Designing a minibinder against a bacterial CopG domain protein

The site on this ribbon-helix-helix protein CopG domain-containing protein posed a problem of mixed chemistry. Nonpolar side chains lay among lysines, arginines and polar groups, so a binder had to cover greasy surface without leaving nearby charges stranded.

Target sequence: MNFYYLISDKKMSQNNKEKKIRDKIVHIAFTQHEKEEIKDFAGESNMTSSEFIRDAIREKIKRIKNPEIMNQGSIQLNPELLLKISKDTQKLVELNEEKEKRKNAINNILETSAAIQEEYKKLKDKGLMADLEIETMKIRKLLEGHKSLSRKQISDMTKIDSNKVAIIITNTEFFKLNVVSGRYSKR

Starting binder: SEELKKDAEEAIEALEKIKEDFDLSEKHEKLLDQNIDALEEIANGGVEPEEAKLIITLAGHPAEAAN

Here is the predicted structure of the unmutated complex.
Amino acid sequence: MNFYYLISDKKMSQNNKEKKIRDKIVHIAFTQHEKEEIKDFAGESNMTSSEFIRDAIREKIKRIKNPEIMNQGSIQLNPELLLKISKDTQKLVELNEEKEKRKNAINNILETSAAIQEEYKKLKDKGLMADLEIETMKIRKLLEGHKSLSRKQISDMTKIDSNKVAIIITNTEFFKLNVVSGRYSKR
Amino acid sequence: SEELKKDAEEAIEALEKIKEDFDLSEKHEKLLDQNIDALEEIANGGVEPEEAKLIITLAGHPAEAAN
């Protein structure tokens, strides 16, 4: 659930004779948790949530415009801490990339498995689950000559229907799947 | 059989962990749940052994990819 937060404030600074009119609106969505944190911290600083957000944006822009100010005063990080942060950040990126790779592999595997299970039921219902021994031996012989092959390659090279190949190669007694590459090898 | 029941229950645990560990789309979560439902049917003895072995084997592949 996202909350829109309108940044609009008509309050004028009494110490600044420049007229600043706050009549432009930016729509920003926050989660419920973010909204609660903004309210809590703004209250600790005797600010409204709008004042707190505006101040944070102003400080961010100031830091971007004046990188030397970013280094002034209270933020002095020792080099060992900066190196640790950099290493930890790099590790988090690598872990996230690996997790996304695994998620994509899982998604593909789930889709393939559903298709195989659906096809198995179709063949079974039609009474076409005849003895597959000859076709199994043909695929086993093919994989003796190749390190690994995809399902499509096995079907094309053996001239066995791709759906029947998919069922045969689930037999872990004879075949091994590399779940990352999607390729089959002899066991 | 008791061996198929044990294998199905182990596969269910692995798939439930994937569901906890990965934020799957609605489509893929539905496919995962369909596998869990089939494995539960196997555990209750409602699936022929040959089909059960196929389903259990296929359910092992997502667990391998998650590791």

The binder had 67 residues and three helices. Below, residues numbered up to 67 are the binder's, and those from 99 upward are the target's. Nothing was measured in a lab: every structure and outcome came from computational prediction.

Round 1 put phenylalanine in place of Leu58 and valine in place of Pro62, both on helix 3. Benchmarked against the starting design, the variant ranked lower for predicted binding. Phe58 kept the leucine's contacts with Ser113, Ile116 and Gln117 but left Thr170, while Val62 still met Ile109. The binder shifted and Glu51 lost its salt bridge to Lys124, perhaps because the rigid ring fitted poorly.

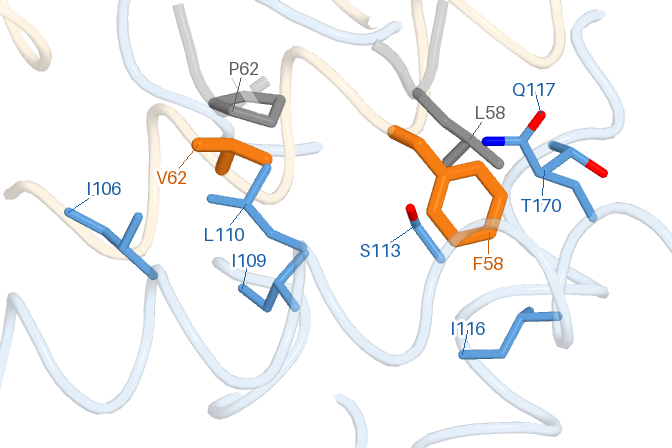
Phenylalanine in place of Leu58 and valine in place of Pro62 near Ile109, Ser113 and Ile116, with old side chains gray, new ones orange and target residues blue. Each close-up shows one of several predicted models, with close polar atoms joined by dashes; the discussion ignores those that don't recur across predictions.

Round 2 tried histidine in place of Glu50, isoleucine in place of Pro62 and arginine in place of Glu64, all on helix 3. Predicted binding held roughly steady. His50 settled against Tyr120, and Ile62 reached Leu110 as well as Ile109. However, Arg64 drew back from Val179 and His61 left Leu177, so gains and losses may have cancelled.

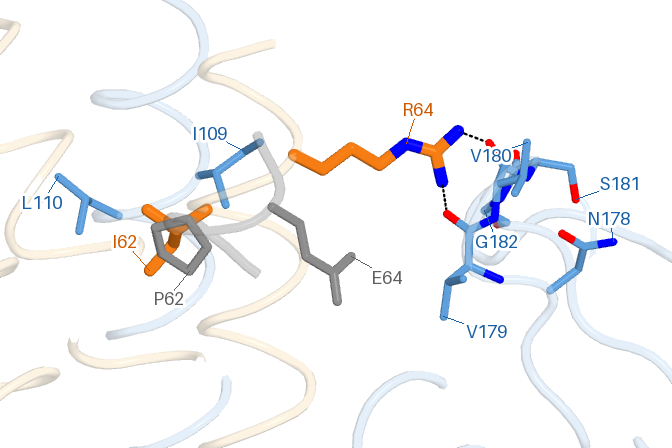
Arginine in place of Glu64 and isoleucine in place of Pro62, with Ile109, Leu110 and Val179.

Round 3 combined alanine in place of Ile18 on helix 1, glutamate in place of His28 on helix 2 and aspartate in place of Glu48 in a loop. The model suggested this binder might well bind far less avidly, and could not place it reliably. Ile18 had covered Ile106, His28 had hydrogen-bonded to Glu111, and Glu48 had paired with Lys124. Lost nonpolar cover, repulsion from Glu111 and a shorter reach were all plausible causes.

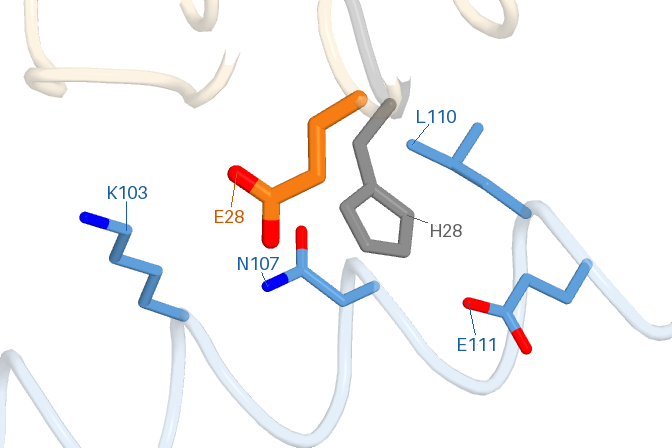
Glutamate in place of His28 near Asn107 and Glu111, with the variant laid onto the earlier pose.

Round 4 used glutamine in place of the loop residue Leu24, with serine in place of Glu51 and glutamate in place of Ala65 on helix 3. What these swaps did, basically, was reduce predicted binding sharply, leaving no dependable placement. Leu24 had only grazed Lys103 and Asn107. Serine was probably too short for Glu51's contacts with Tyr120 and Lys124, and a charge may have been unwelcome where Ala65 met Val179.

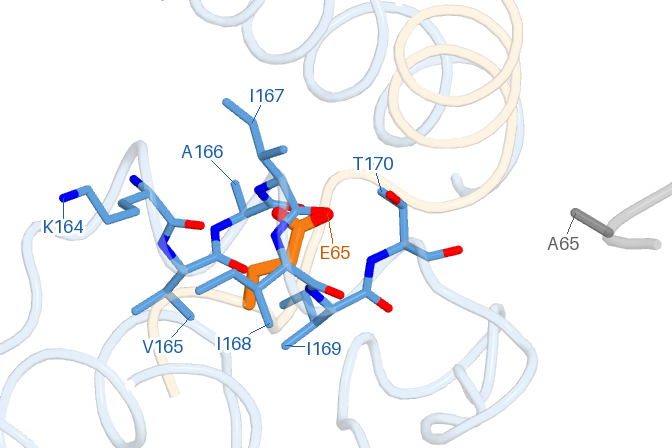
Glutamate in place of Ala65, with target residues Lys164 to Thr170 and the variant laid onto the earlier pose.

Round 5 brought serine in place of Asn35 on helix 2, with leucine in place of Glu64 and glutamate in place of Ala66 on helix 3. If these were applied, binding was expected to go down steeply, and the binder's position became uncertain. Asn35 had hydrogen-bonded to Gln117, Glu64 had rested on Val179, and Ala66 had skimmed Arg102 and Ile106. These modest contacts did not explain so large a loss.

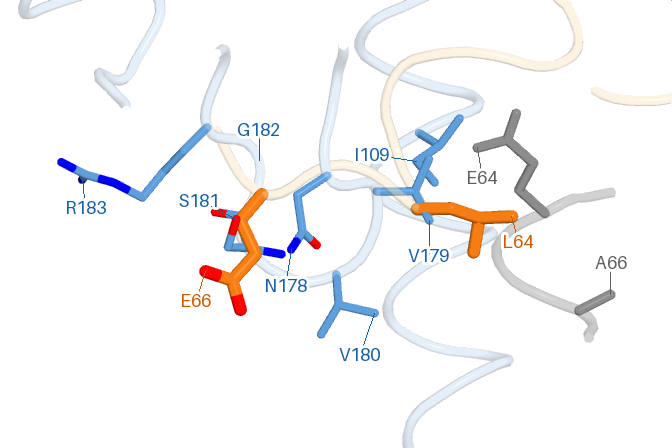
Leucine in place of Glu64 and glutamate in place of Ala66 near Ile109 and Val179, with the variant laid onto the earlier pose.

Round 6 tested alanine in place of Asn44 on helix 2 and arginine in place of Glu64. Against the running best, still the starting design, the variant ranked about equally for predicted binding. Position 44 had no lasting target contact either way. Arg64 leaned on Val179 as glutamate had, suggesting that this contact was indifferent to charge.

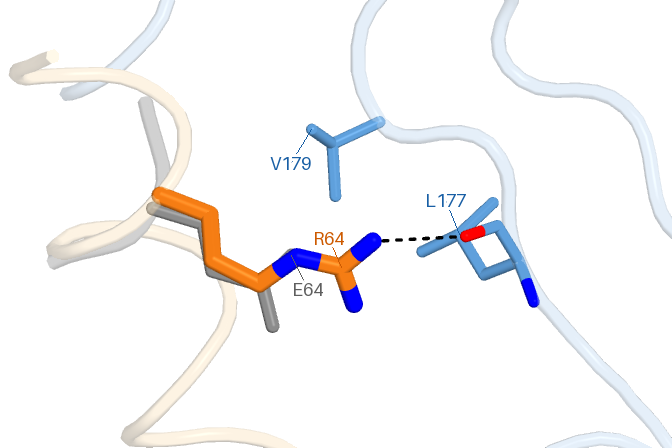
Arginine in place of Glu64, with Leu177 and Val179.

Round 7 changed helix 3 with isoleucine in place of Leu58, leucine in place of Pro62 and tyrosine in place of Ala65. Modelled binding worsened. Leu62 added Ile106 and Leu110, and Tyr65 left Val179 to spread from Arg102 to Ile109, with a backbone hydrogen bond to Arg102. But Ile58 lost Ile116 and Thr170, and the binder shifted, breaking Glu48's salt bridge to Lys124. The added bulk may have gained local contact at the expense of overall fit.

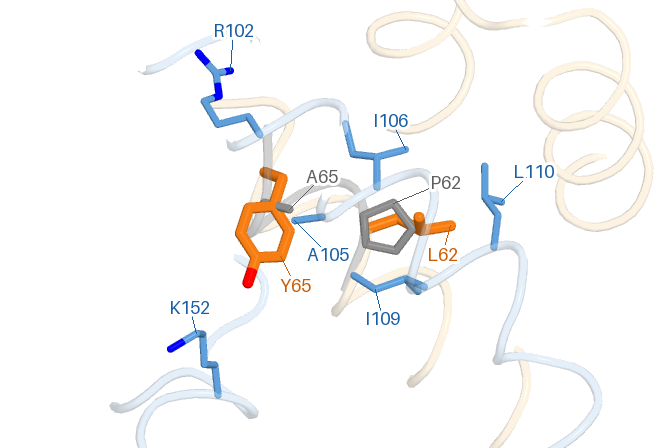
Tyrosine in place of Ala65 and leucine in place of Pro62 near Arg102, Ile106 and Ile109, with the old binder laid onto the new pose.

Round 8 joined glutamate in place of Asn35, histidine in place of Glu50 and isoleucine in place of Pro62. By the prediction, the binder might well bind much as before. Glu35 hydrogen-bonded to Ser113 as well as Gln117, Ile62 again added Leu110, and His50 only brushed Tyr120. The extra contacts brought no evident benefit.

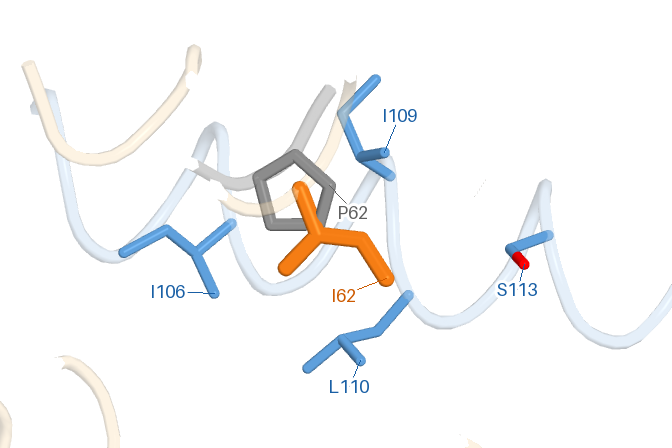
Isoleucine in place of Pro62, with Ile106, Ile109, Leu110 and Ser113.

Round 9 set histidine in place of Glu50, glutamate in place of His61 and arginine in place of Glu64, all on helix 3. What this did, basically, was boost predicted binding, and the variant became the running best. Position 61 traded contacts with Ile109, Leu177 and Val179 for a salt bridge to Arg151. His50 lay against Tyr120 and hydrogen-bonded to Thr170, while Arg64 bonded to the backbone of Val179 and touched Gly182. Those two swaps had brought no net gain in round 2, which pointed to the new charge pair, though Glu61 was not tested alone.

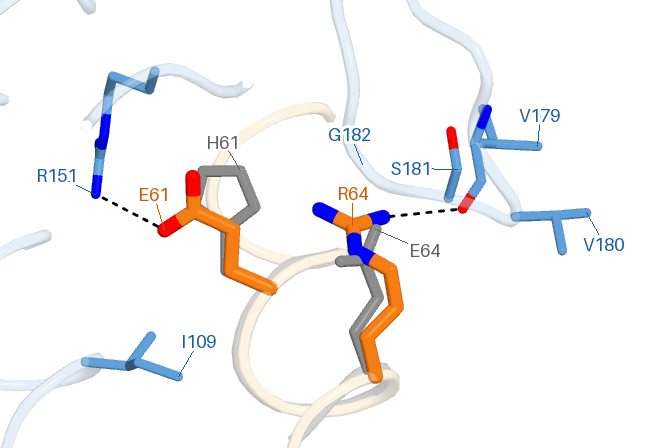
Arginine in place of Glu64 and glutamate in place of His61 near Arg151 and Val179, with the old binder laid onto the new pose.

Round 10 added leucine in place of Glu51, methionine in place of Leu58 and isoleucine in place of Pro62. If these were applied, binding was predicted to go up, and all three were carried forward. Leu51 stayed on Tyr120 while giving up salt bridges to Lys121 and Lys124. Met58 kept Ser113 and Ile116 but left Gln117, which Ile55 now met, and Ile62 extended to Leu110. Better nonpolar fit along helix 3 plausibly outweighed the lost charge pairs.

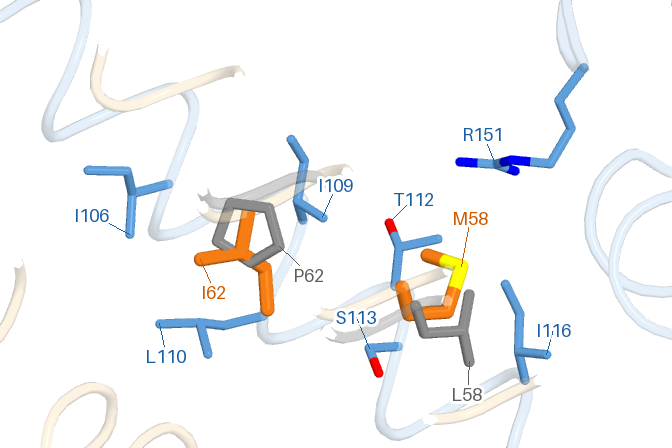
Methionine in place of Leu58 and isoleucine in place of Pro62, with Ile109, Leu110, Ser113 and Ile116.

Round 11 introduced leucine in place of Lys53 and isoleucine in place of Leu54, neighbors on helix 3. Benchmarked against the running best, the variant ranked higher for predicted binding and replaced it. Position 53 moved from Thr172 to Thr170, and Ile54 exchanged Ala166 for Ile167 while keeping Ile116, Tyr120 and Thr170. Met58 also reached Arg151. Hydrogen bonds from Asn35 and His50 disappeared, so snugger nonpolar contact seemed the likelier source of the gain.

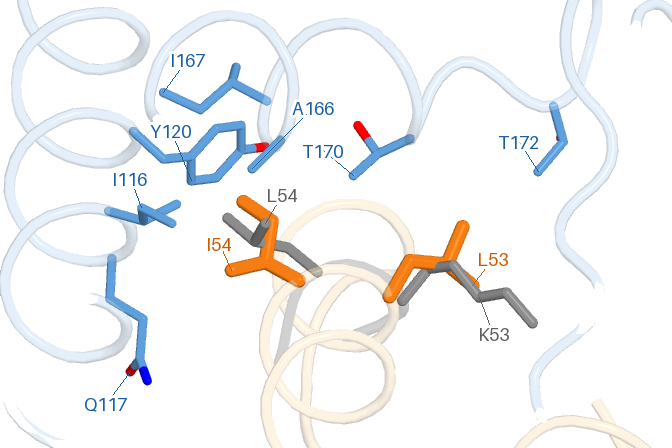
Isoleucine in place of Leu54 and leucine in place of Lys53, with Ile116, Tyr120, Ile167 and Thr170.

Round 12 tried isoleucine in place of Leu53 and histidine in place of Arg64. Predicted binding worsened. Ile53 still met Thr170, and His64 extended the arginine's backbone hydrogen bonding from Val179 and Val180 to Ser181. Elsewhere, Ile54 lost Ile116, Met58 lost Arg151 and His50 lost Thr170. A closer hold on the target's loop apparently did not repay that loosening.

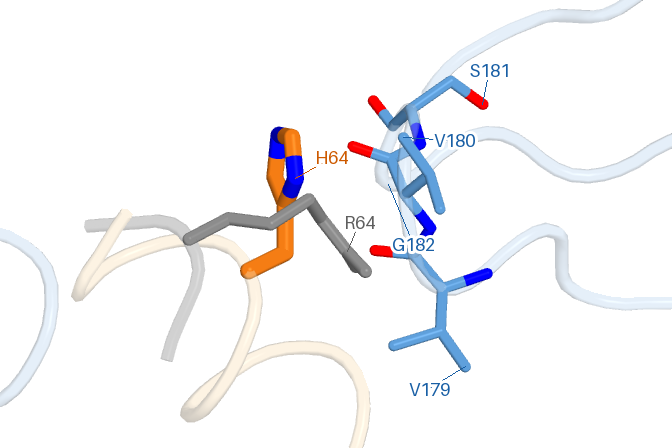
Histidine in place of Arg64, with the target stretch from Val179 to Gly182.

Round 13 put alanine in place of Leu32 on helix 2, with methionine in place of Ile56 and aspartate in place of Glu61 on helix 3. In the model's view, the binder might well bind far less avidly. Asp61 kept Ile109 but lost the salt bridge to Arg151. Ala32 still met Leu110, though with less surface to offer. Position 56 had no regular target contact before or after, so any effect there was presumably through the binder's own fold.

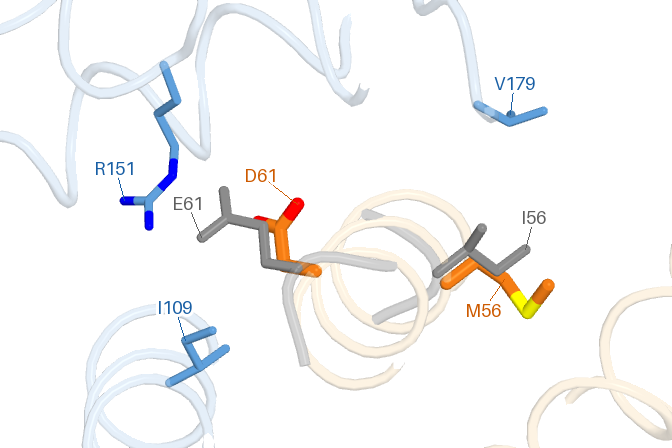
Aspartate in place of Glu61 and methionine in place of Ile56, with Ile109, Arg151 and Val179.

Round 14 combined valine in place of Leu24, aspartate in place of Glu61 and alanine in place of the terminal Asn67. What the swaps did, basically, was reduce predicted binding. Val24 still touched Lys103, position 67 remained at the fringe of Arg102, and this time Asp61 kept the salt bridge. The contacts did not explain the drop, although shorter side chains may have made them less effectively.

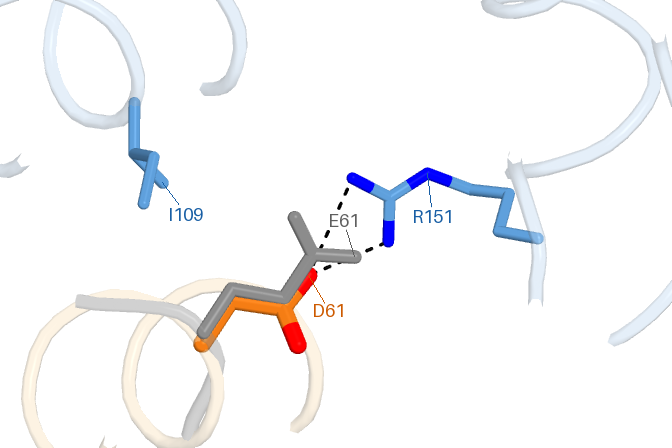
Aspartate in place of Glu61, with Ile109 and Arg151.

Round 15 used threonine in place of His50 and glutamine in place of Ala66. If these were applied, binding was expected to go down. Thr50 reached Tyr120 but no longer Thr170, and Gln66 only grazed Ile106, where alanine had sat snugly. Ile54 also lost Ile116. Threonine may have been too small to span its site, and glutamine too large or polar for its own.

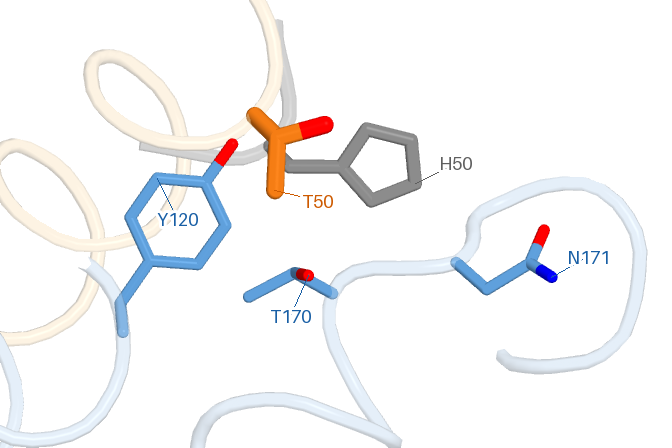
Threonine in place of His50, with Tyr120, Thr170 and Asn171.

Round 16 tested isoleucine in place of Leu31 on helix 2, valine in place of Met58 and aspartate in place of Glu61. Compared with the running best, the variant ranked lower for predicted binding. Ile31 kept Leu110 but lost Glu111. Val58 retained only Ser113, giving up Thr112, Ile116 and Arg151, while Asp61 preserved its salt bridge. Valine probably left the space around position 58 underfilled.

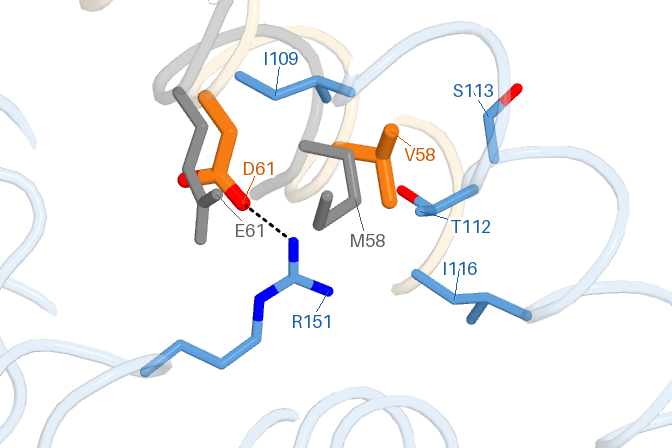
Valine in place of Met58 and aspartate in place of Glu61, with Thr112, Ser113, Ile116 and Arg151.

Round 17 brought lysine in place of Leu31, phenylalanine in place of Glu48 and valine in place of Ile55 on helix 3. Computed binding worsened greatly. Lys31 kept contact with Leu110 and Glu111 but formed no salt bridge, and Val55 receded from Gln117. Phe48 lost the glutamate's hydrogen bond to Tyr120 and salt bridge to Lys124, leaving no stable contact. Removing that polar anchor was a likely contributor, as was setting a charge against Leu110.

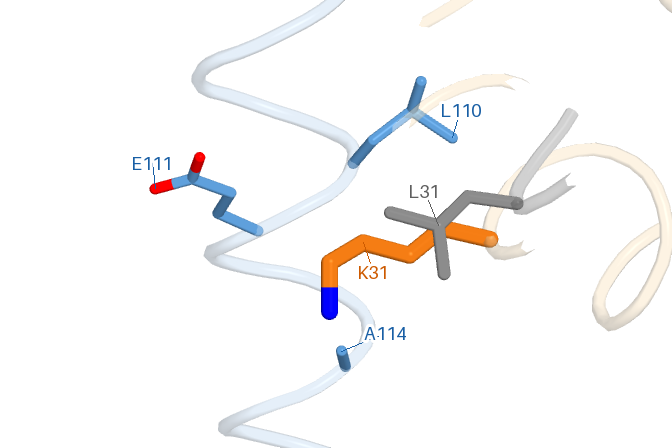
Lysine in place of Leu31, with Leu110, Glu111 and Ala114.

Round 18 set aspartate in place of His50 and threonine in place of Leu51. The prediction was that the binder might well bind far less avidly. Asp50 gained a salt bridge to Lys124 but abandoned Tyr120 and Thr170. Thr51 left Gln117 and scarcely reached Tyr120, which Glu48 also lost. A new charge pair seemed poor compensation for uncovering the tyrosine ring.

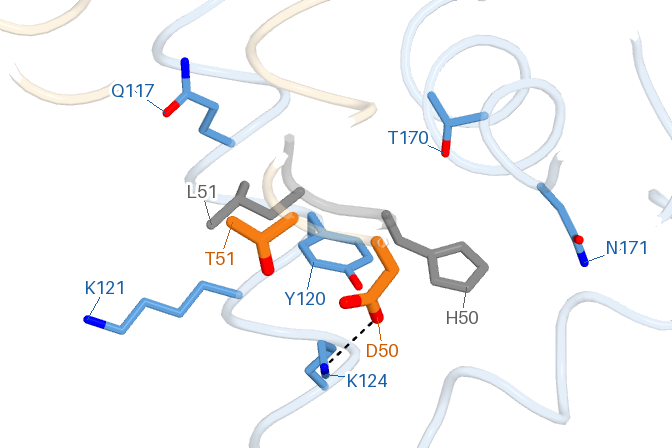
Aspartate in place of His50 and threonine in place of Leu51, with Gln117, Tyr120, Lys124 and Thr170.

The overall best was the round 11 design, which ranked far above the start for predicted binding and had a confidently modelled interface. It carried the swaps from rounds 9, 10 and 11, all on helix 3.

Final binder: SEELKKDAEEAIEALEKIKEDFDLSEKHEKLLDQNIDALEEIANGGVEPHLALIIITMAGEIARAAN

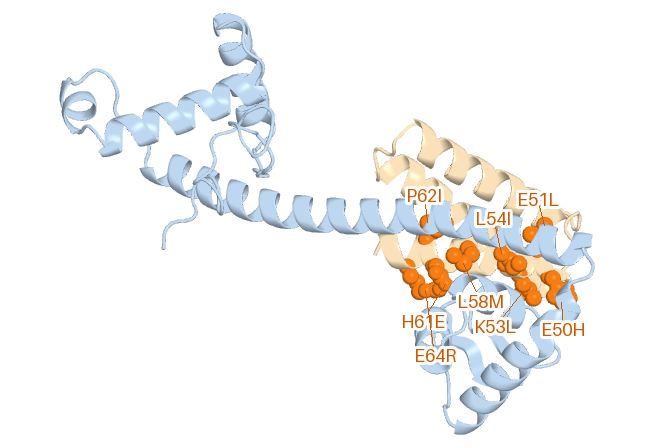
The final complex, with the target pale blue, the binder pale orange and side chains that differ from the start as orange spheres.

Since swaps always came in groups, the lessons for single positions remained inferences. The predictions favored a largely nonpolar face on helix 3: His50 and Leu51 over Tyr120, Leu53 and Ile54 around Thr170 and Ile167, long, flexible Met58 against Ser113 and Ile116, and Ile62 on Ile109 and Leu110. Polar anchors flanked it, with Glu48 facing Tyr120 and Lys124, Glu61 facing Arg151, and Arg64 reaching the backbone of Val179 and Val180. The unchanged Ile18, Phe22, Leu31 and Leu32 covered Ile106 and Leu110, while Lys27 and His28 engaged Glu111.

The predictions went against variants that shortened the acids at 48 or 61, put a ring or a beta-branched residue at 58, enlarged the alanines at 65 or 66, or placed small polar residues at 51. They favored keeping Tyr120 and Ile116 well covered over adding hydrogen bonds or salt bridges at the cost of that fit.